# Fitting a nanobody to a helical patch on ClpS

How does a protein grip a surface where acidic side chains sit right beside oily ones? Charged groups are costly to pull out of water, while nonpolar groups favor burial, and a binder has to accommodate both. That is the problem posed by this helical site on bacterial ClpS, the ATP-dependent Clp protease adaptor protein.

Target sequence: MSTREKTSEDLLVDEKLVSQKEIVLYNDDVNTFDHVIETLIYACEHTPEQAEQCSLIVHYNGKCTVKTGPYNDLKPRCTMLLDAGLNAEII

Starting nanobody: QLQLVESGGGLVQAGGSMRLSCAASRNIKNIRMGWHRQAPGKQRELVAKILIDWIKYADSVKGRFTISRDNTKNTVYLQMNSLKVEDTAVYYCAAFDFRTRREYWGQGTQVTVSS

Predicted starting complex, target first:
């Protein structure tokens, strides 16, 4: 006999509460500002201002958190950044 | 599998205005759209591009040209004001689809600016 099993609703709530992750974009010397900005707008749904600010932060500070959220949301976004030739990871 | 059809080119006097249109065969909401031009004997150059609300112009056209789009009509426009003889070129509509990473070009439309 099992103890009280979690319902489907409980499991969905647990997944939503599981750790918030971050996509971090790292500086590189290969990609243009325009390419970085366009990719952030598409992949991370940045406003133009956010994308321009993040690209500058990455350039001057070496890295920038570009999106936060649950892993399932971030994975496809990070994949888009990597496919575009950018250096990014989820932490 | 994105088709682009340009229209609106022709002959115009210097100082005049002209609007180019580029009709796309499907939704362009998340597609980077742009206008390029090629004058005789020169390399093709960017004129303007737009991705969502992000817009960039070549320095030579800033303040005179305006790119815009109507997502309900899947159409991108280039409003060209204060035209100069040096704006004479074939103008091309271009699209880049980040989902497929494919680039698409229209056939071009001739713009001729007479003095």
């Amino acid at each position: 006999m099992s103890t009280r099993e979690k319902t489907s609703e409980d499991l969905l709530v647990d997944e939503k509460l599981v750790s918030q992750k971050e996509i971090v974009l790292y500086n590189d010397d290969v990609n243009t500002f325009d390419h970085v900005i366009e990719t952030l707008i598409y992949a991370c749904e940045h406003t133009p201002e956010q994308a321009e600010q993040c690209s500058l932060i990455v350039h001057y500070n070496g890295k920038c958190t570009v999106k936060t959220g649950p892993y399932n949301d971030l994975k496809p976004r990070c994949t888009m950044l990597l496919d575009a030739g950018l250096n990014a990871e989820i932490i | 599998q994105l088709q682009l059809v340009e229209s609106g080119g022709g002959l115009v006097q210097a100082g005049g205005s002209m609007r180019l249109s580029c009709a796309a065969s499907r939704n362009i909401k998340n597609i980077r759209m742009g206008w390029h031009r090629q004058a005789p004997g020169k390399q093709r150059e960017l004129v303007a591009k737009i991705l969502i609300d992000w817009i960039k112009y070549a320095d030579s056209v800033k303040g005179r040209f305006t790119i815009s789009r109507d997502n309900t009509k899947n159409t991108v426009y280039l409003q060209m004001n204060s035209l100069k003889v040096e704006d004479t070129a074939v103008y091309y509509c271009a699209a880049f689809d980040f989902r497929t990473r494919r680039e698409y070009w229209g056939q071009g439309t001739q713009v001729t600016v007479s003095s």

All structures here are predicted, and every verdict on binding is computed from them rather than measured. Numbering runs sequentially along each chain, without an antibody numbering scheme. Each candidate makes one or more swaps in the working design, meaning the best nanobody so far.

## 1. L51->Y and W54->Y

In the binder's CDR2 loop, L51 touches target E38 and I41, while W54 covers target D34, I37, E38, I41 and P48 and hydrogen-bonds to E52. For predicted binding, is tyrosine at both positions an upgrade or a downgrade?

A large downgrade. Y51 meets target I41 and Y42, and Y54 hydrogen-bonds to target D34 instead of E52. Binder N30 and I52 lose their contacts, which may outweigh new ones made by K49 and R101. Neither swap can be blamed alone.

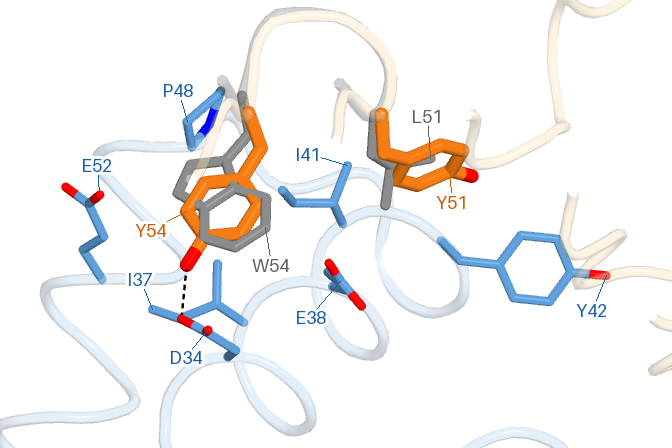
L51->Y and W54->Y near target D34, E38, I41, Y42 and E52, with old side chains gray, new ones orange and target residues blue. Only one of the repeated predictions is pictured each time, with dashes for its possible hydrogen bonds; the description keeps to bonds found in a majority of the models.

## 2. F98->R

Binder F98, in CDR3, rests against target E38 and Y42. With arginine here, is predicted binding up, down or flat?

Far down, and the nanobody cannot be placed reliably. Despite the nearby acid, this spot probably prefers a nonpolar side chain.

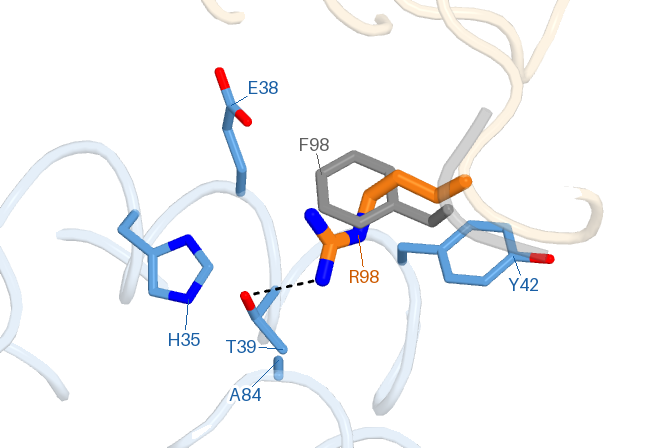
F98->R with target H35, E38, T39, Y42 and A84.

## 3. K49->N

Binder K49, in CDR2, forms salt bridges with target D34 and E38. Which direction does modelled binding move with asparagine?

Sharply downward, leaving no dependable structure. Asparagine is neutral and shorter, so it presumably cannot offset these acids as lysine does.

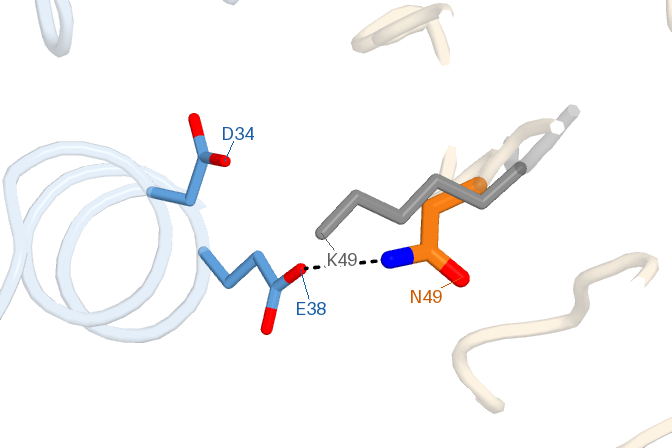
K49->N beside target D34 and E38.

## 4. L51->V and D53->M

Binder L51 lies against target E38 and I41, and its CDR2 neighbor D53 touches target P48. Would you expect valine and methionine, respectively, to destabilise the complex?

Yes, severe destabilisation is predicted, and the new contacts are uncertain. Valine may fall short of the surface leucine reaches, but the paired swaps hide their separate effects.

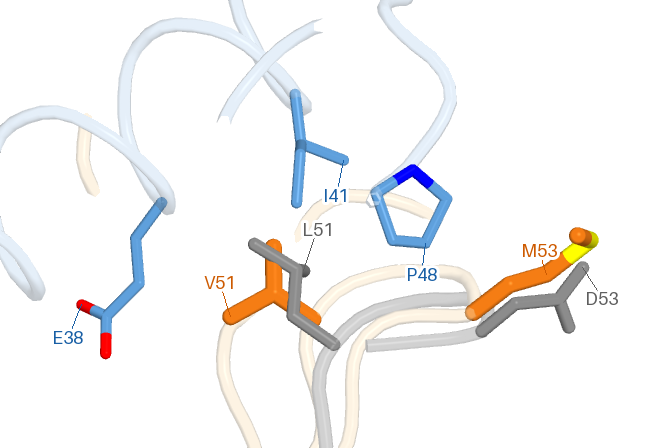
L51->V and D53->M with target E38, I41 and P48.

## 5. L51->I

Binder L51, touching target E38 and I41, becomes its isomer isoleucine. Is that an upgrade or a downgrade for predicted binding?

A large downgrade. I51 touches the same target residues, so the contacts do not explain the drop.

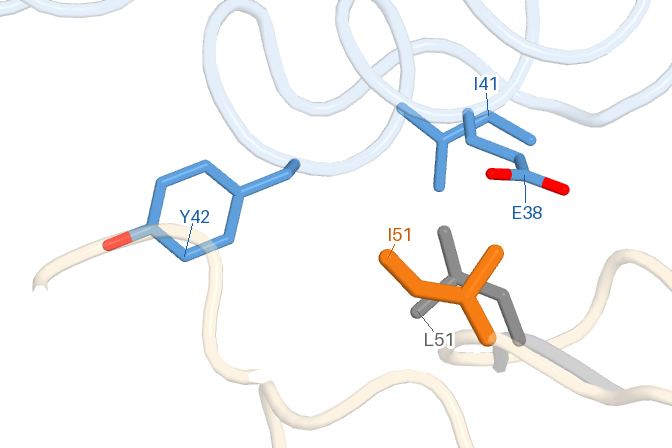
L51->I near target E38, I41 and Y42.

## 6. L51->Y and R99->D

Tyrosine replaces binder L51, which meets target E38 and I41, and aspartate replaces CDR3's R99, which only grazes target Y42. Up, down or flat for computed binding?

Steeply down, with no trustworthy arrangement of the pair. Tyrosine may be too bulky, or the added negative charge may be unwelcome near an acidic site.

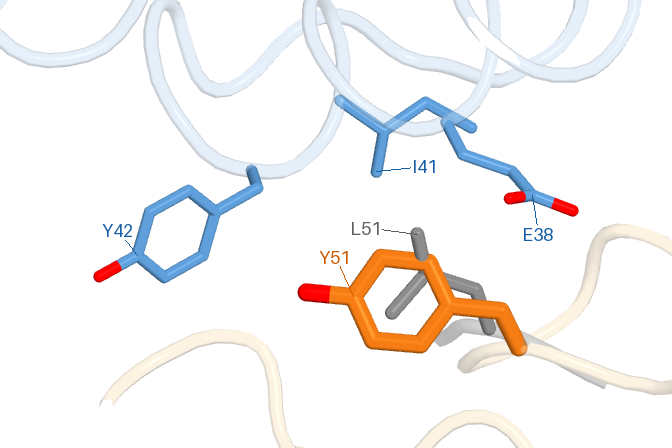
L51->Y with target E38, I41 and Y42.

## 7. R32->E

Binder R32, in CDR1, makes a salt bridge with target E38. Which way does predicted binding move when glutamate reverses the charge?

Strongly downward. The bound geometry is unresolved, but a likely cause is repulsion between the new carboxylate and target E38.

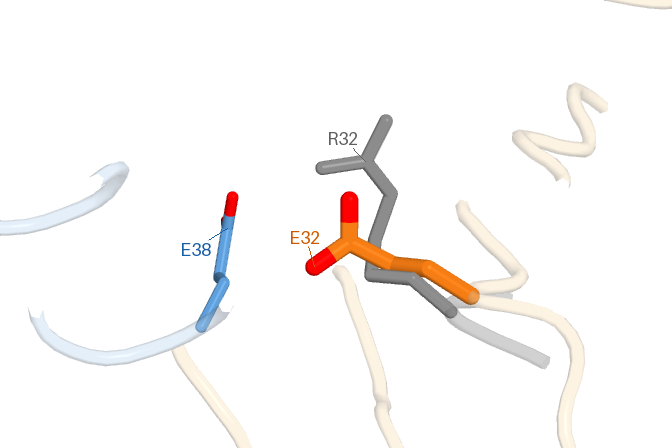
R32->E beside target E38.

## 8. I52->W

Binder I52, in CDR2, makes a hydrophobic contact with target I41. Would you expect tryptophan to destabilise the complex?

Yes, the modelled complex fares far worse, and its orientation is doubtful. Tryptophan is hydrophobic too, but its broad, rigid rings may not fit here.

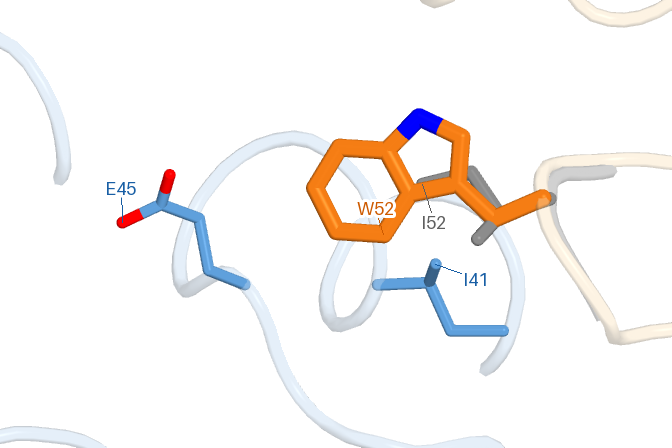
I52->W near target I41 and E45.

## 9. W54->I

Binder W54 spans target D34, I37, E38, I41 and P48, with a hydrogen bond to target E52. Is isoleucine a predicted upgrade or downgrade?

A major downgrade, without a credible bound structure. Isoleucine has neither the flat face nor the ring NH of tryptophan, so it probably gives up both coverage and the hydrogen bond.

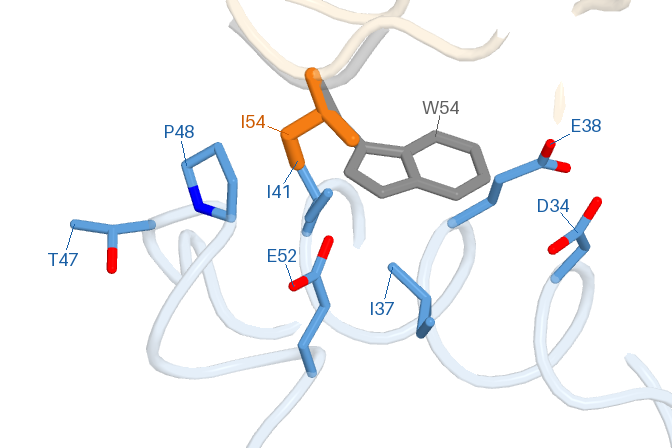
W54->I laid onto the earlier design's pose, among target D34, I37, E38, I41, P48 and E52.

## 10. F98->M

Methionine replaces binder F98, whose ring leans on target E38 and Y42. Does predicted binding go up, go down or stay flat?

Up, and M98 joins the working design. It keeps those contacts, while binder R32 now nestles against target E38 in addition to pairing with its charge. A flexible nonpolar chain may follow this surface better than a rigid ring.

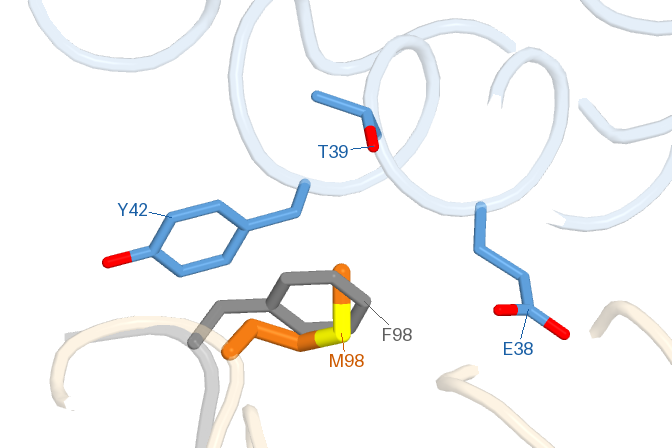
F98->M with target E38, T39 and Y42.

## 11. K56->N and R101->Y

Binder K56, in CDR2, lies against target D34 and forms a salt bridge with it. In CDR3, R101 touches target A84. Where does modelled binding move with asparagine and tyrosine, respectively?

Far downward, and the new interface cannot be read reliably. Losing the salt bridge is a plausible cause, though the tyrosine could contribute.

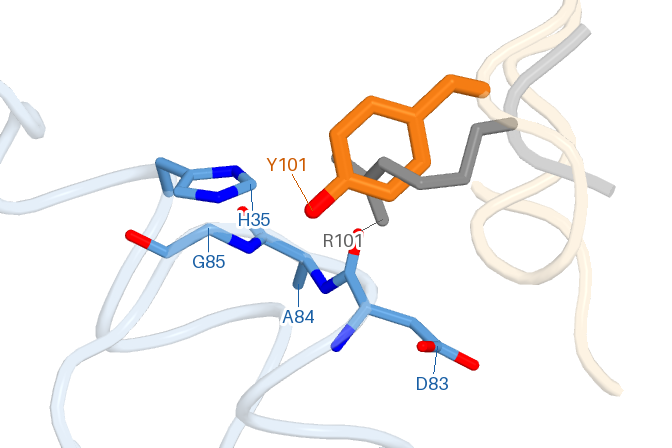
R101->Y laid onto the earlier design's pose, near target H35, D83, A84 and G85.

## 12. R99->K

Binder R99 just brushes target Y42. Would you expect lysine to destabilise the complex?

No, predicted stability stays about the same, and the working design keeps R99. K99 retains the charge and the glancing contact, which probably explains the indifference.

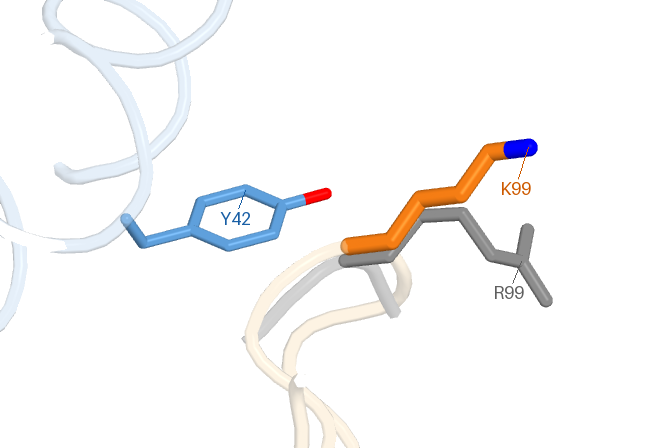
R99->K beside target Y42.

## 13. D53->E

Binder D53, next to target P48, lengthens to glutamate. Is computed binding upgraded or downgraded?

Neither; it is a sideways move, so D53 stays. E53 still touches target P48, suggesting room for a longer acid but nothing extra for it to grip.

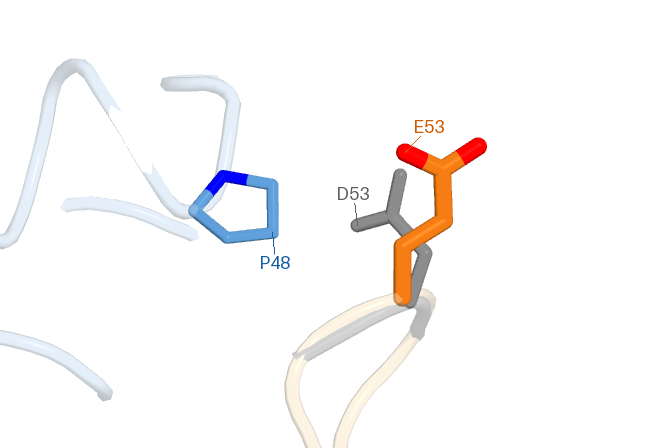
D53->E beside target P48.

## 14. M98->D

Binder M98 sits against target E38 and Y42. Up, down or flat: what is predicted with aspartate?

Down by a wide margin, with no settled placement. A short acid likely sacrifices nonpolar contact with target Y42 while repelling E38. Charges of both signs have now fared poorly here.

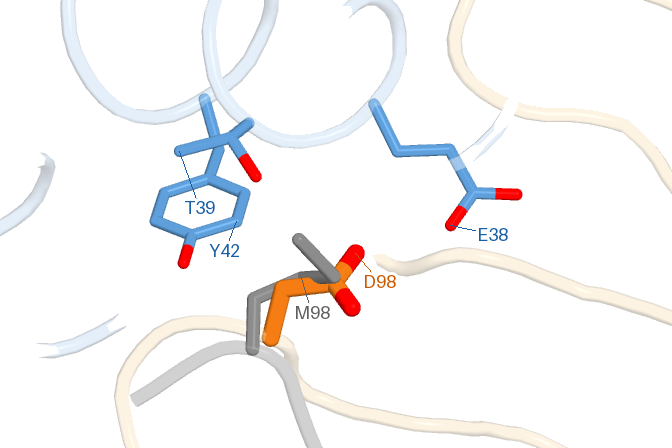
M98->D near target E38, T39 and Y42.

## 15. L51->N

Binder L51 covers part of target E38 and I41. Which direction does predicted binding take with asparagine?

Sharply downward, and the model offers no firm contacts. Asparagine is close to leucine in size, so the cost may come from putting a polar amide against hydrophobic target I41.

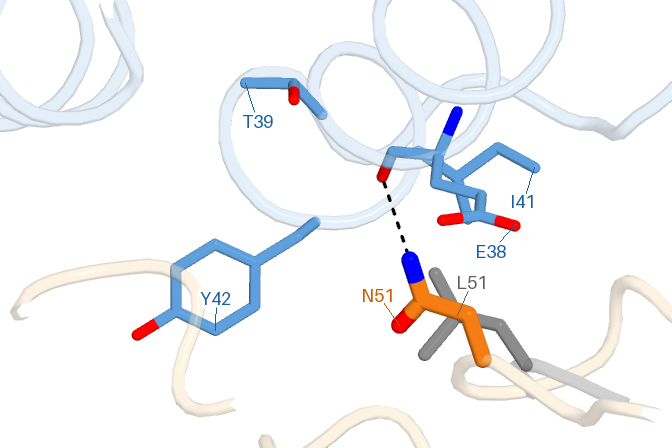
L51->N with target E38, T39, I41 and Y42.

## 16. R32->K

Binder R32 presses against target E38 and forms a salt bridge with it. Would you expect lysine to destabilise the complex?

Yes, the complex is predicted to be less stable, though the loss is milder than with glutamate. K32 keeps both interactions, so the contacts leave the decline unexplained.

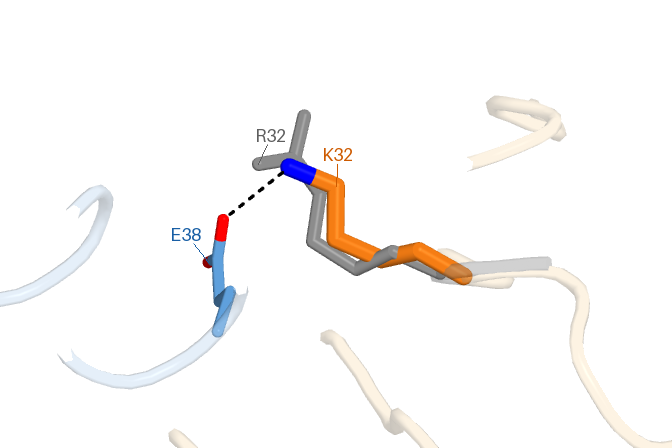
R32->K beside target E38.

## 17. L51->I

Isoleucine again replaces binder L51 against target E38 and I41, this time with M98 in the binder. Is it a predicted upgrade or downgrade?

Neither; it comes out about level, and L51 stays. I51 touches target E38 but no longer I41. The same swap cost heavily alongside F98, so its effect seems to depend on the rest of the binder, in a way the contacts do not reveal.

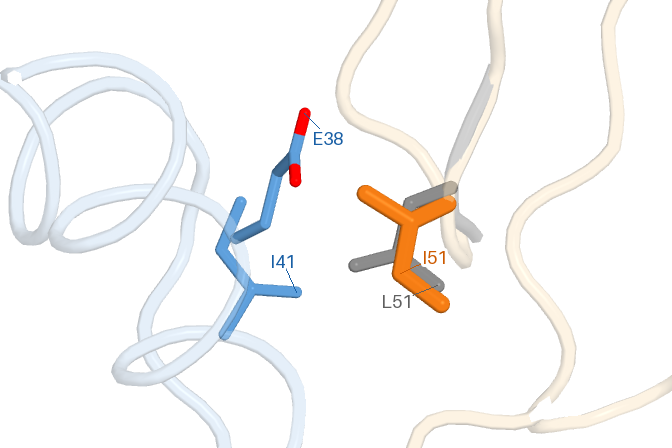
L51->I with target E38 and I41.

## 18. R101->Q

Binder R101 touches target A84. With glutamine, is modelled binding up, down or flat?

Up, and Q101 enters the working design. It keeps the A84 contact, while binder M98 gains target T39 and binder L51 loses target I41. Arginine had no salt bridge here, so a smaller, neutral side chain may sit more comfortably against alanine.

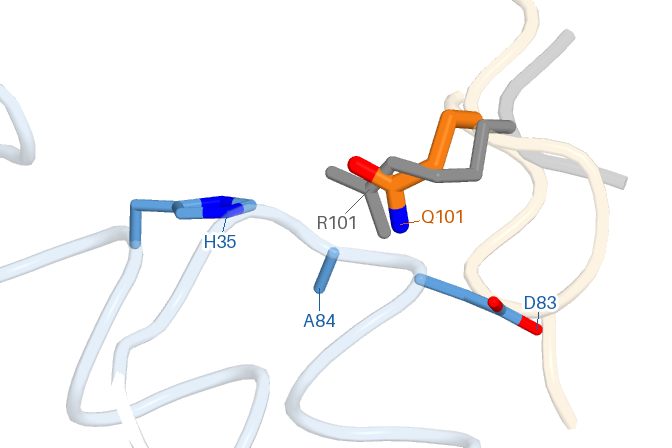
R101->Q near target H35, D83 and A84.

## 19. N30->Y and R32->S

In CDR1, binder N30 touches target Y42, and R32 lies against target E38 in a salt bridge. Which direction does predicted binding move with tyrosine and serine, respectively?

Upward, and both swaps are kept. Y30 meets target Y42, and S32 hydrogen-bonds to target E38. Binder K49 loses its salt bridge to E38 but settles against target D34; binder L51 regains target I41, and binder F96 reaches target H35. An aromatic contact and the room freed by serine may together improve the fit, but neither swap is tested alone.

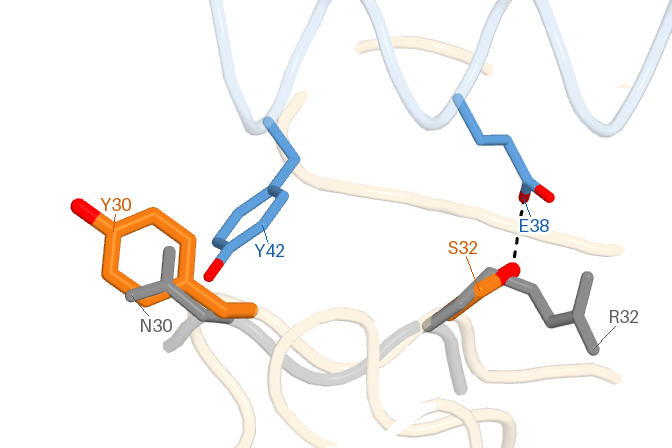
N30->Y and R32->S with target E38 and Y42.

## What this target wants

The best design is candidate 19, carrying N30->Y, R32->S, F98->M and R101->Q. Its predicted binding is far better than the starting nanobody's, and its interface is modelled with confidence.

Final sequence: QLQLVESGGGLVQAGGSMRLSCAASRNIKYISMGWHRQAPGKQRELVAKILIDWIKYADSVKGRFTISRDNTKNTVYLQMNSLKVEDTAVYYCAAFDMRTQREYWGQGTQVTVSS

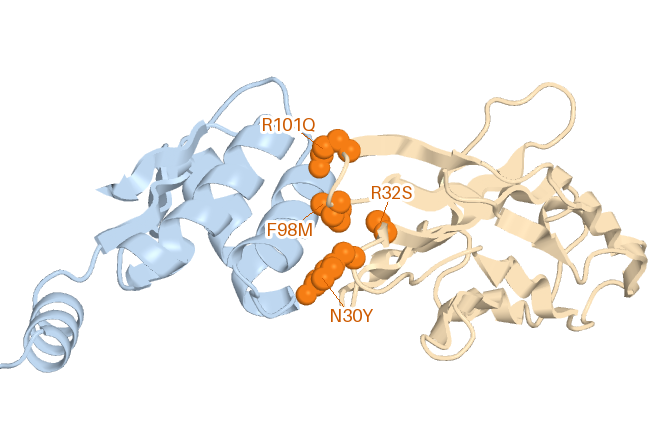
The whole final complex, with the target pale blue, the binder pale orange and side chains that differ from the start as orange spheres.

The predictions favor a hydrophobic core in the binder's CDR2. W54 spreads across the site and hydrogen-bonds to target E52, while aliphatic L51 and I52 cover target I41. Beside them, positively charged K49 and K56 pair with target D34. The evidence for K49 is more direct, since K56 changes only in a double swap.

In CDR3, they favor flexible, nonpolar M98 against target E38, T39 and Y42, and neutral Q101 against target A84. In CDR1, they favor aromatic Y30 together with small, polar S32, so target E38 can do without a salt bridge in this setting. Binder positions 53 and 99 tolerate conservative swaps without gain.

The predictions argue against putting acids at binder positions 32 or 98, facing target E38. They also disfavor arginine at 98, asparagine at 49 or 51, a bulky ring at 52, and trading away the broad face of W54.